# Refining a minibinder against a Bifidobacterium helix-turn-helix protein

The surface this binder covers is a mostly helical face of a helix-turn-helix domain-containing protein from Bifidobacterium, mixing nonpolar, polar and charged side chains. The binder lays two helices across it and is 71 residues long. All structures and outcomes here come from prediction and scoring, not from laboratory measurement.

Target sequence: MTVRNRNNARNSIDRPVMVKIGGIIKQLRKSLTDVNPPTREGFINAGSDLGLPADWITEKSLANIENGLNMPSLRTLYNLSIALQTDTTDLFVKISRAFLNDDKRKPTNGQTKQ

Starting binder: SRRRIIRREIRATERLLRAVKEYIAALAEDLEEAEREGREDASRLIRAEYNRAKDEYRDLQRELRRLKRML

Predicted starting complex, target first:
């Protein structure tokens, strides 16, 4: 099915940028020490304890965002900032910077973050 | 109660609108920098995200007005 490929002419966000954004979100989620179990599902459930609506995100949607397959809406990013326990504006500014670094040569495959 | 829940959603939406406004401002500054440096791919991507953010801001304003009508 190739219909999505024809509609992607309107999708302006580059896959490397989405991968960087997803990596930022995943790293922040994994840095949390009060999520039990320390899984995407545990993180989503913890969001309800912080006041987020019951359907604020699905596990599939979170996985797609973290893997750079989809760009979150700004409302989803706002809800993520609450569940990530980080300032919304700081998260948004960090996300905006991903678009500035799209010209950098990527390191050799297999490079890991320290 | 229902009114308390609606007021809480209004306040959350107002906070989101403020954060989105700052995001749009940051993108505008980044776009100006990218254009000045001749970074065509970055400029195109930032401009698209800037426009998307403005559209979402407009949608959130609409949602805020809807919530206020429910009071």
């Amino acid at each position: 099915m190739t219909v999505r490929n024809r509609n992607n002419a309107r999708n302006s966000i580059d896959r490397p940028v989405m991968v960087k954004i997803g990596g930022i979100i995943k790293q922040l989620r994994k840095s949390l020490t009060d999520v039990n179990p320390p899984t995407r599902e545990g993180f989503i459930n913890a969001g309800s304890d912080l006041g987020l609506p019951a359907d604020w995100i699905t596990e599939k949607s979170l996985a797609n965002i973290e893997n750079g397959l989809n760009m979150p809406s700004l409302r989803t990013l706002y809800n993520l900032s609450i569940a990530l326990q980080t300032d919304t504006t700081d998260l948004f500014v960090k996300i905006s910077r991903a678009f500035l670094n799209d010209d950098k040569r990527k390191p050799t495959n297999g490079q890991t973050k320290q | 109660s229902r009114r308390r829940i609606i007021r809480r959603e209004i306040r959350a939406t107002e906070r989101l609108l403020r954060a989105v406004k700052e995001y749009i401002a940051a993108l505008a500054e980044d776009l100006e920098e990218a254009e000045r440096e001749g970074r065509e791919d970055a400029s195109r991507l930032i401009r698209a995200e800037y426009n998307r953010a403005k559209d979402e801001y407009r949608d959130l304003q609409r949602e805020l007005r809807r919530l206020k009508r429910m009071l």

Every swap is in the binder. Each variant is built on the incumbent, the best design so far, and compared with it.

## 1. Leu16 and Glu49

Lysine in place of Leu16, with leucine in place of Glu49, is computed to be strongly unfavorable. In the starting design, Leu16 on helix 1 nestles against the target's Arg75, Tyr78 and Phe92, while Glu49 on helix 2 rests on its Phe99. The variant cannot be placed reliably. A positive charge beside that arginine is a plausible cause, though either swap could contribute.

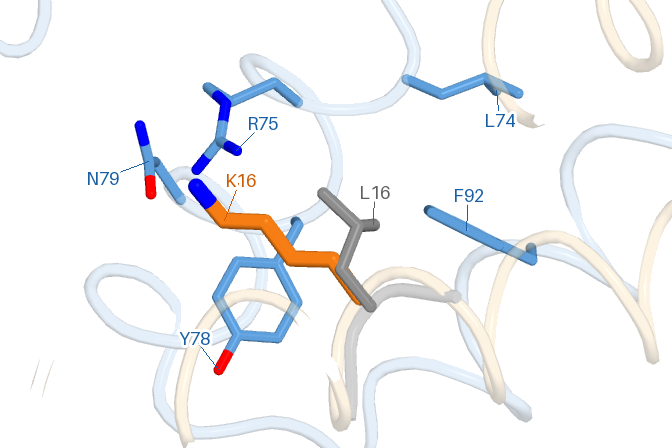
Lysine in place of Leu16, overlaid on the earlier pose near Arg75, Tyr78 and Phe92, with the old side chain gray, the new one orange and target residues blue. Here and below, any dashes link polar atoms that lie close in one sampled model; the text follows the consensus of the predictions, so the two can differ.

## 2. Leu16 and Leu45

Proline in place of Leu16 and phenylalanine in place of Leu45 are far inferior by the score. No dependable binding arrangement emerges. Proline lacks the backbone hydrogen a helix needs and may distort helix 1. On helix 2, Leu45 lies against the target's Asp14, where a ring could be awkward.

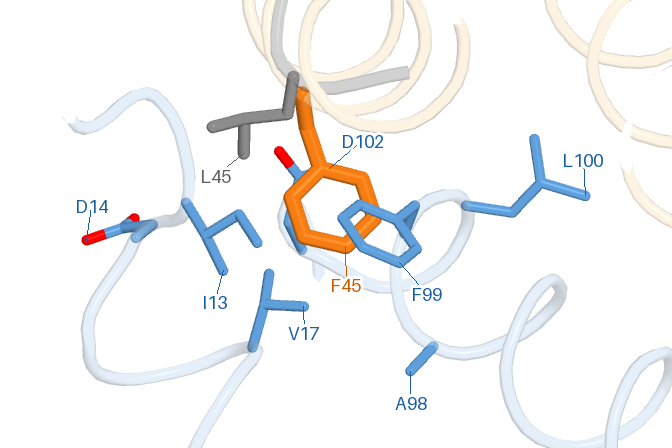
Phenylalanine in place of Leu45, overlaid on the earlier pose near the target's Ile13, Asp14 and Phe99.

## 3. Glu37

Aspartate in place of Glu37 leaves the score essentially unchanged. Neither side chain at this helix 1 position makes lasting contact with the target, and the charge is preserved. The starting design remains the incumbent.

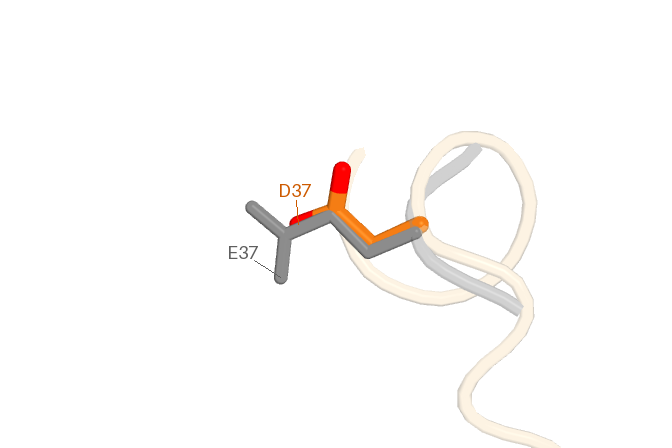
Aspartate in place of Glu37, with the old binder overlaid on the new pose and no target residue close enough to draw.

## 4. Leu45 and Glu56

With lysine in place of Leu45 and histidine in place of Glu56, both on helix 2, the computed effect is unfavorable. Lys45 keeps the contact with the target's Asp14 and adds a salt bridge to it, while His56 meets the target's Leu74 as glutamate does. The contacts do not explain the decline, but they show that a new salt bridge is no guarantee of improvement.

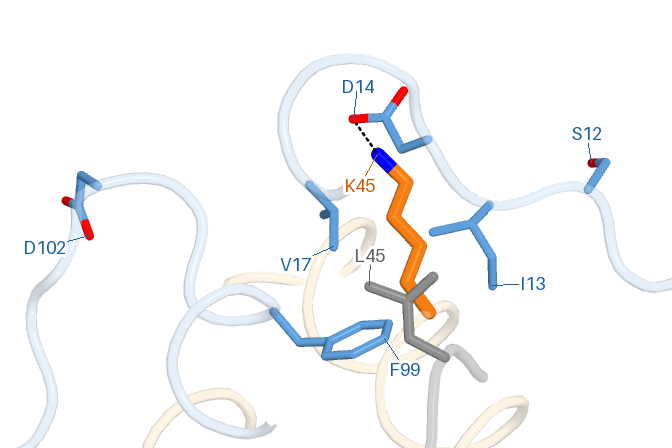
Lysine in place of Leu45, near the target's Ile13, Asp14 and Val17.

## 5. Leu16 and Ile46

Arginine in place of Leu16, paired with threonine in place of Ile46, scores much worse. The binder's position becomes uncertain. Ile46 on helix 2 normally leans on the target's Phe99 and Leu100, so this variant makes two nonpolar contact points more polar, probably at the expense of hydrophobic burial.

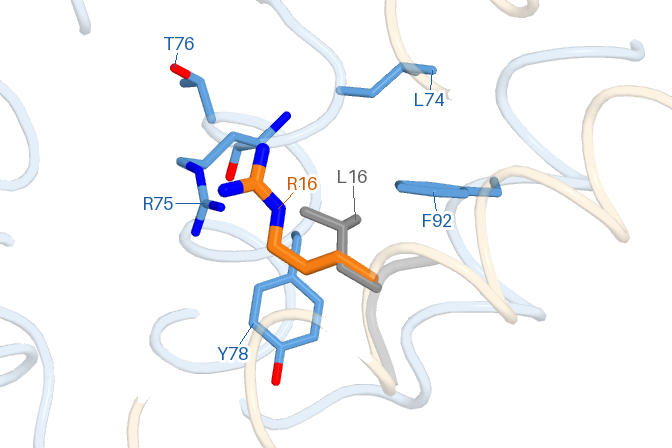
Arginine in place of Leu16, overlaid on the earlier pose near the target's Arg75, Tyr78 and Phe92.

## 6. Tyr23 and Glu49

Alanine in place of Tyr23 and tyrosine in place of Glu49 prove highly unfavorable in the calculation. Tyr23 reaches from helix 1 to the target's Leu74, Phe92 and Ser96, a span that a methyl group cannot cover. The new ring at 49 may also crowd the target's Phe99, but the pose is too uncertain to tell.

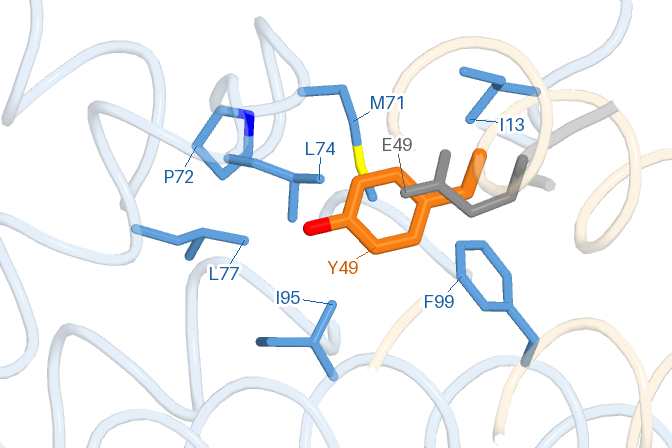
Tyrosine in place of Glu49, near the target's Leu74, Ile95 and Phe99.

## 7. Val20 and Tyr23

A variant with leucine in place of Val20 and isoleucine in place of Tyr23 is markedly inferior by the score. The original residues sit one turn apart on helix 1 and both touch the target's Leu74. Their replacements are hydrophobic, yet no convincing complex forms, suggesting that shape matters here as well.

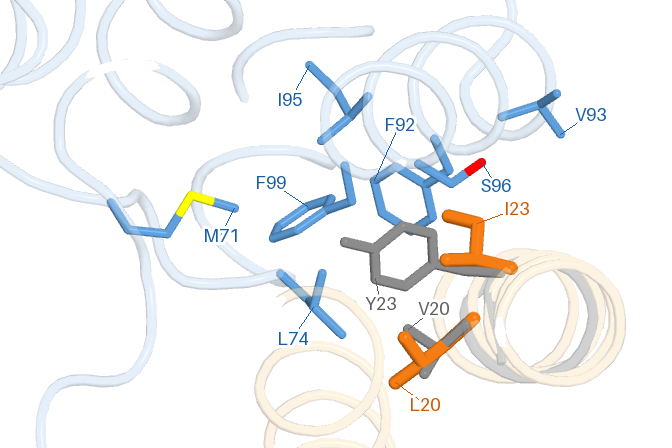
Isoleucine in place of Tyr23 and leucine in place of Val20, overlaid on the earlier pose near the target's Leu74, Phe92 and Ser96.

## 8. Asp30 and Glu49

Serine in place of Asp30, with glutamine in place of Glu49, is computed to be very unfavorable. Position 30 on helix 1 still touches the target's Leu100, position 49 still meets its Phe99, and the binder's Tyr23 gains its Ile95. Losing two negative charges may matter, but the contacts do not account for the drop.

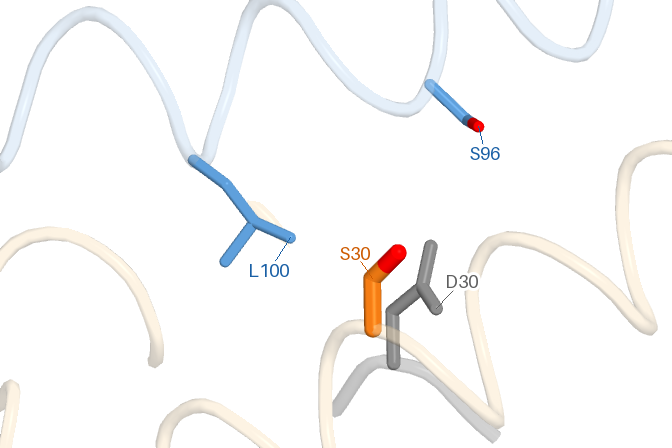
Serine in place of Asp30, beside the target's Ser96 and Leu100.

## 9. Glu33 and Arg66

Arginine in place of Glu33 and alanine in place of Arg66 are superior by the score, and this variant becomes the incumbent. Neither original residue holds a steady contact. Arg33 on helix 1 just grazes the target's Leu100, and Ala66 on helix 2 stays clear. Meanwhile, the binder's Glu63 gains a salt bridge to the target's Arg75. Removing nearby Arg66 might free that glutamate, though neither swap is tested alone.

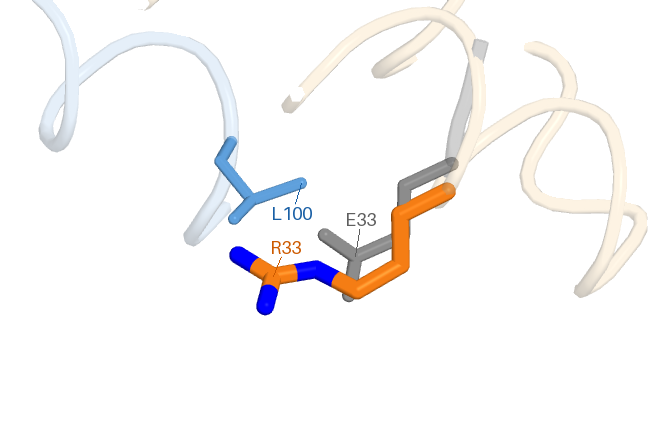
Arginine in place of Glu33, near the target's Leu100.

## 10. Leu16 and Tyr23

Tyrosine in place of Leu16 and isoleucine in place of Tyr23 give a far inferior score. Tyr16 hydrogen-bonds to the backbone of the target's Arg75 and keeps touching Arg75 and Tyr78, but loses Phe92. Ile23 retains the target's Leu74 and Phe92 while giving up Ile95 and Ser96. The binder shifts, and its Ala19, Glu22 and Leu27 lose their original contacts or exchange them for others. One hydrogen bond apparently cannot repay the disturbed fit.

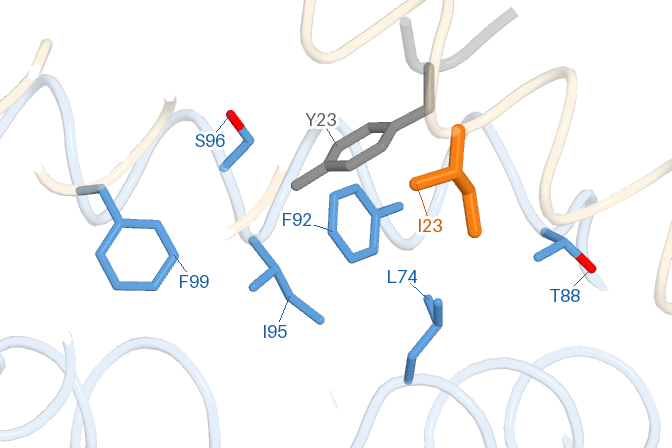
Isoleucine in place of Tyr23, near the target's Leu74, Phe92, Ile95 and Ser96.

## 11. Arg15

Asparagine in place of Arg15 is computed to be favorable and joins the incumbent. Both side chains touch the target's Tyr78 from helix 1, so the contacts offer no explanation. A smaller, neutral residue may be easier to accommodate in the region of the target's Arg75. Because this swap comes alone, the gain belongs to it.

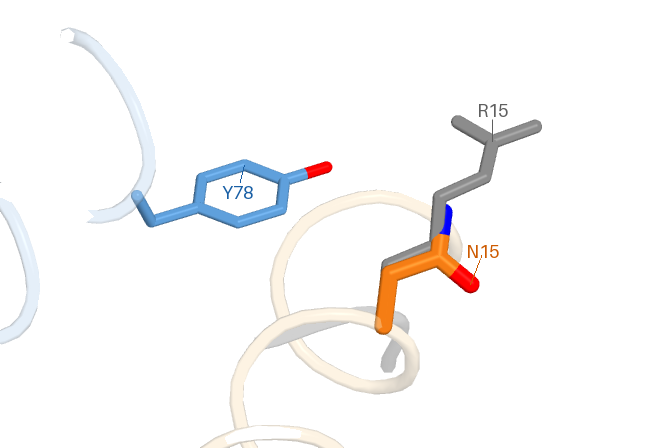
Asparagine in place of Arg15, beside the target's Tyr78.

## 12. Ala26 and Arg39

The score falls sharply with tryptophan in place of Ala26 and tyrosine in place of Arg39. Ala26 on helix 1 only skims the target's Val93, Ser96 and Arg97, whereas tryptophan presses on Val93. In the binder's loop, Tyr39 trades a faint contact with the target's Leu100 for its Arg105 and Asn109. The binder's Glu22 also loses the target's Thr89, so the added bulk may be levering helix 1 away.

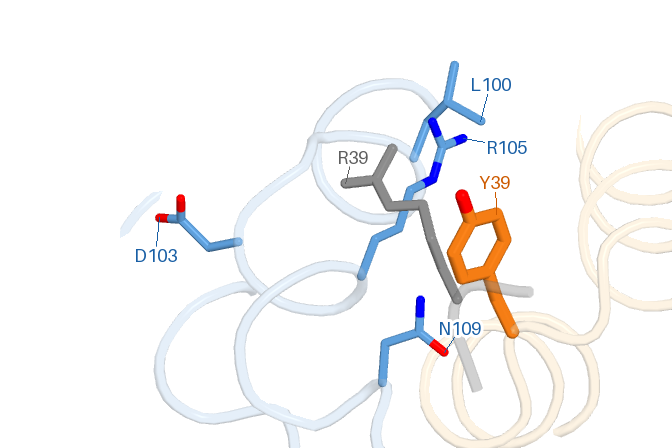
Tyrosine in place of Arg39, near the target's Leu100, Arg105 and Asn109.

## 13. Leu16 and Ala53

Arginine in place of Leu16, now with isoleucine in place of Ala53, is strongly unfavorable by computation. The model finds no trustworthy pose. Arginine again brings charge to the site by the target's Tyr78 and Phe92. Ala53 on helix 2 lightly brushes the target's Leu74 and may have little room to grow.

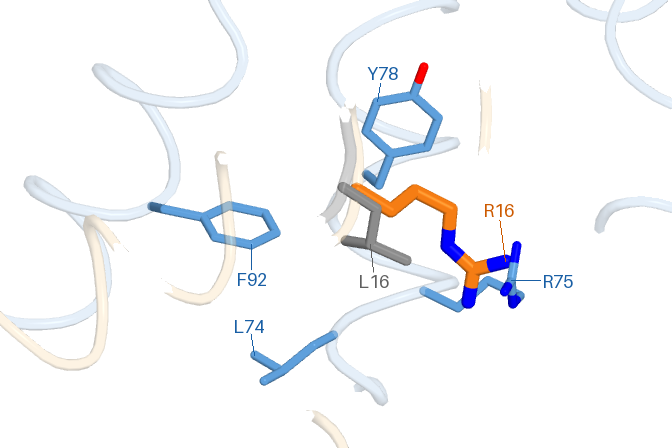
Arginine in place of Leu16, overlaid on the earlier pose near the target's Leu74, Arg75, Tyr78 and Phe92.

## 14. Ala19 and Ala53

Glycine in place of Ala19 and tyrosine in place of Ala53 are much inferior by the score. Ala19 fits against the target's Thr88 and Phe92, and glycine both removes that methyl group and tends to loosen a helix. Tyr53 could crowd the target's Leu74. With no well-defined complex, both explanations remain inferences.

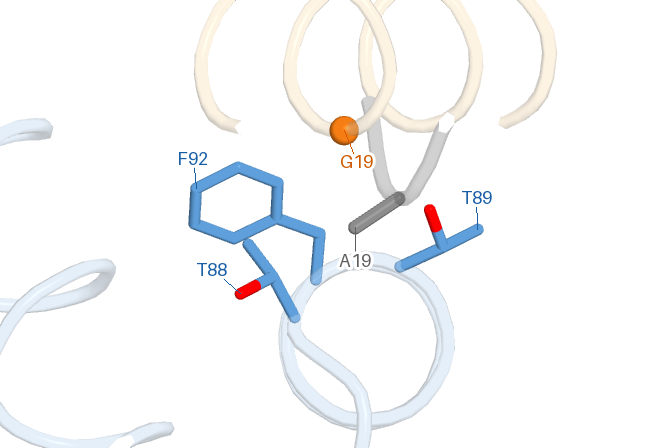
Glycine in place of Ala19, near the target's Thr88, Thr89 and Phe92.

## 15. Thr13 and Asn15

Isoleucine in place of Thr13, together with phenylalanine in place of Asn15, is computed to be heavily unfavorable. In the incumbent, these helix 1 residues graze the target's Arg75 and rest on its Tyr78, respectively. The variant's placement is unreliable, perhaps because this edge of the interface suits small polar groups better than nonpolar bulk.

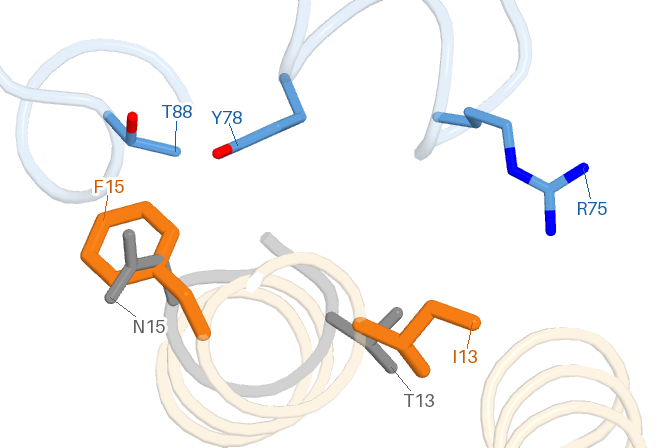
Phenylalanine in place of Asn15 and isoleucine in place of Thr13, near the target's Arg75, Tyr78 and Thr88.

## 16. Leu16 and Ala26

Lysine in place of Leu16 and leucine in place of Ala26 score far below the incumbent. Again the binder finds no settled position. Lysine probably fits the target's Tyr78 and Phe92 less well than leucine, and a larger residue at 26 may be cramped by the target's Val93, Ser96 and Arg97.

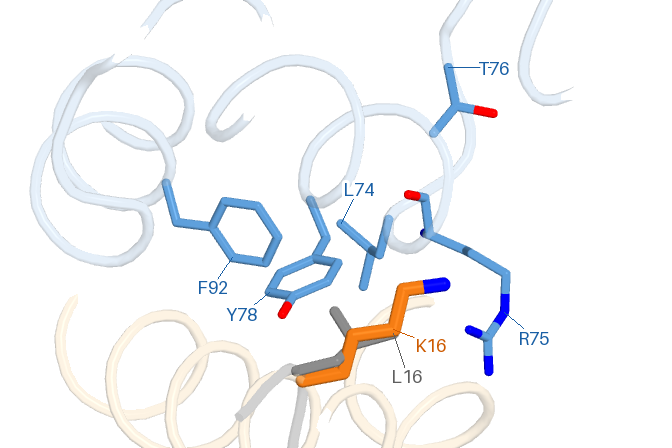
Lysine in place of Leu16, overlaid on the earlier pose near the target's Arg75, Tyr78 and Phe92.

## 17. Asp30 and Asp55

Tyrosine in place of Asp30, with alanine in place of Asp55, is superior by the score, and both swaps are carried forward. In the incumbent, Asp30 touches the target's Leu100 and forms a salt bridge with its Arg97. Tyrosine gives up the bridge but lies across Ser96, Arg97 and Leu100. Position 55 on helix 2 has no steady contact either way.

Elsewhere, the binder's Leu27 moves from the target's Ser96 to Phe99, its Ile46 releases the target's Leu100, and its Arg52 hydrogen-bonds to the backbone of the target's Pro72. The ring's broader coverage is a plausible source of the gain, though alanine may also help by stabilizing its helix.

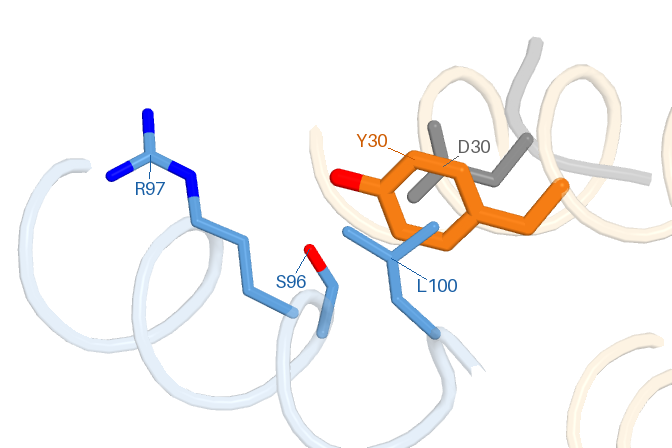
Tyrosine in place of Asp30, with the target's Ser96, Arg97 and Leu100.

## 18. Val20 and Glu56

Glutamate in place of Val20 and aspartate in place of Glu56 are about neutral by the score, so the incumbent stays. Glu20 touches the target's Leu74 and Phe92 as valine does, presumably through its methylene groups. The shorter Asp56 keeps the target's Leu74 but loses a salt bridge to its Arg75. That bridge seems dispensable, unless the two swaps offset each other.

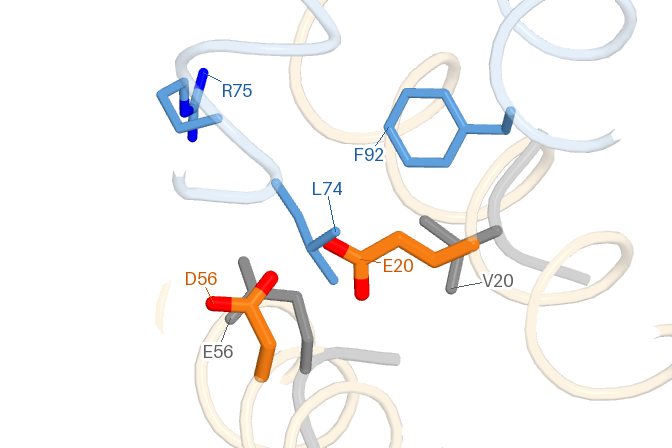
Glutamate in place of Val20 and aspartate in place of Glu56, near the target's Leu74, Arg75 and Phe92.

## 19. Leu27 and Leu45

Phenylalanine in place of both Leu27 and Leu45 is computed to be decidedly unfavorable. On helix 1, Phe27 extends beyond the target's Phe99 to Ser96 and Leu100. Phe45 keeps the target's Ile13 but exchanges Val17 and Phe99 for Ser12 and Asp14. The binder's Tyr30 slides from the target's Ser96 and Arg97 to hydrogen-bond with Asp103, its Arg39 meets the target's Arg105, and its Arg52 loses the backbone hydrogen bond. The rings appear to displace a better arrangement.

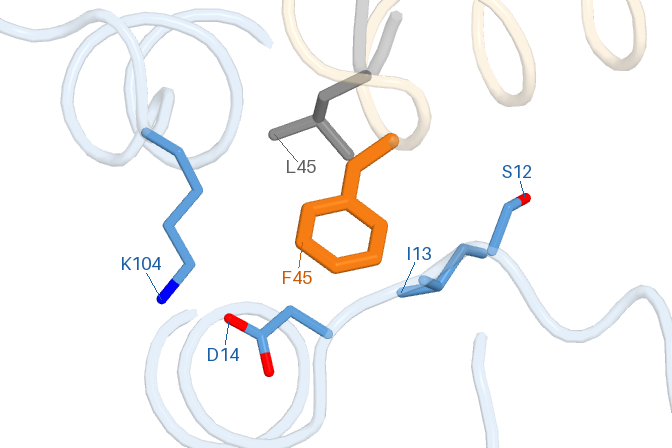
Phenylalanine in place of Leu45, with the old binder overlaid on the new pose near the target's Ser12, Ile13 and Asp14.

## The resulting design

Variant 17 is the best overall, far superior to the start by the score and with a confidently predicted interface. It carries five swaps: Asn15, Tyr30, Arg33, Ala55 and Ala66.

Final binder: SRRRIIRREIRATENLLRAVKEYIAALAEYLERAEREGREDASRLIRAEYNRAKAEYRDLQRELRALKRML

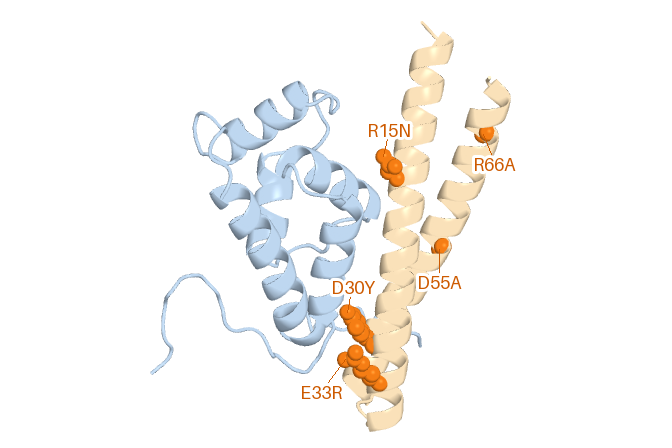
The whole final complex, with the target pale blue, the binder pale orange and side chains that differ from the start as orange spheres.

## What this target wants

The predictions favor a closely fitted, largely nonpolar face on helix 1. Leu16 meets the target's Tyr78 and Phe92, small Ala19 sits against its Thr88, Thr89 and Phe92, and Tyr23 spans its Leu74, Phe92, Ile95 and Ser96. Every variant that replaces one of these three scores much worse, although always with a second swap. Val20 also covers the target's Leu74 and Phe92 but appears more tolerant.

The target's Phe99 gathers the binder's Leu27, Leu45, Ile46 and Glu49, where the predictions favor keeping the aliphatic side chains and the glutamate. At the edges, they favor asparagine over arginine at 15 and support an aromatic ring at 30. The binder's Glu56 and Glu63 pair with the target's Arg75, and its Arg52 reaches the backbone of the target's Pro72.

The predictions argue against positive charge or proline at 16, a smaller residue at 19 or 23, and extra bulk at 26, 27, 45 or 53, though these warnings all rest on paired swaps. An added salt bridge or hydrogen bond is not expected to rescue a design that disturbs the central fit.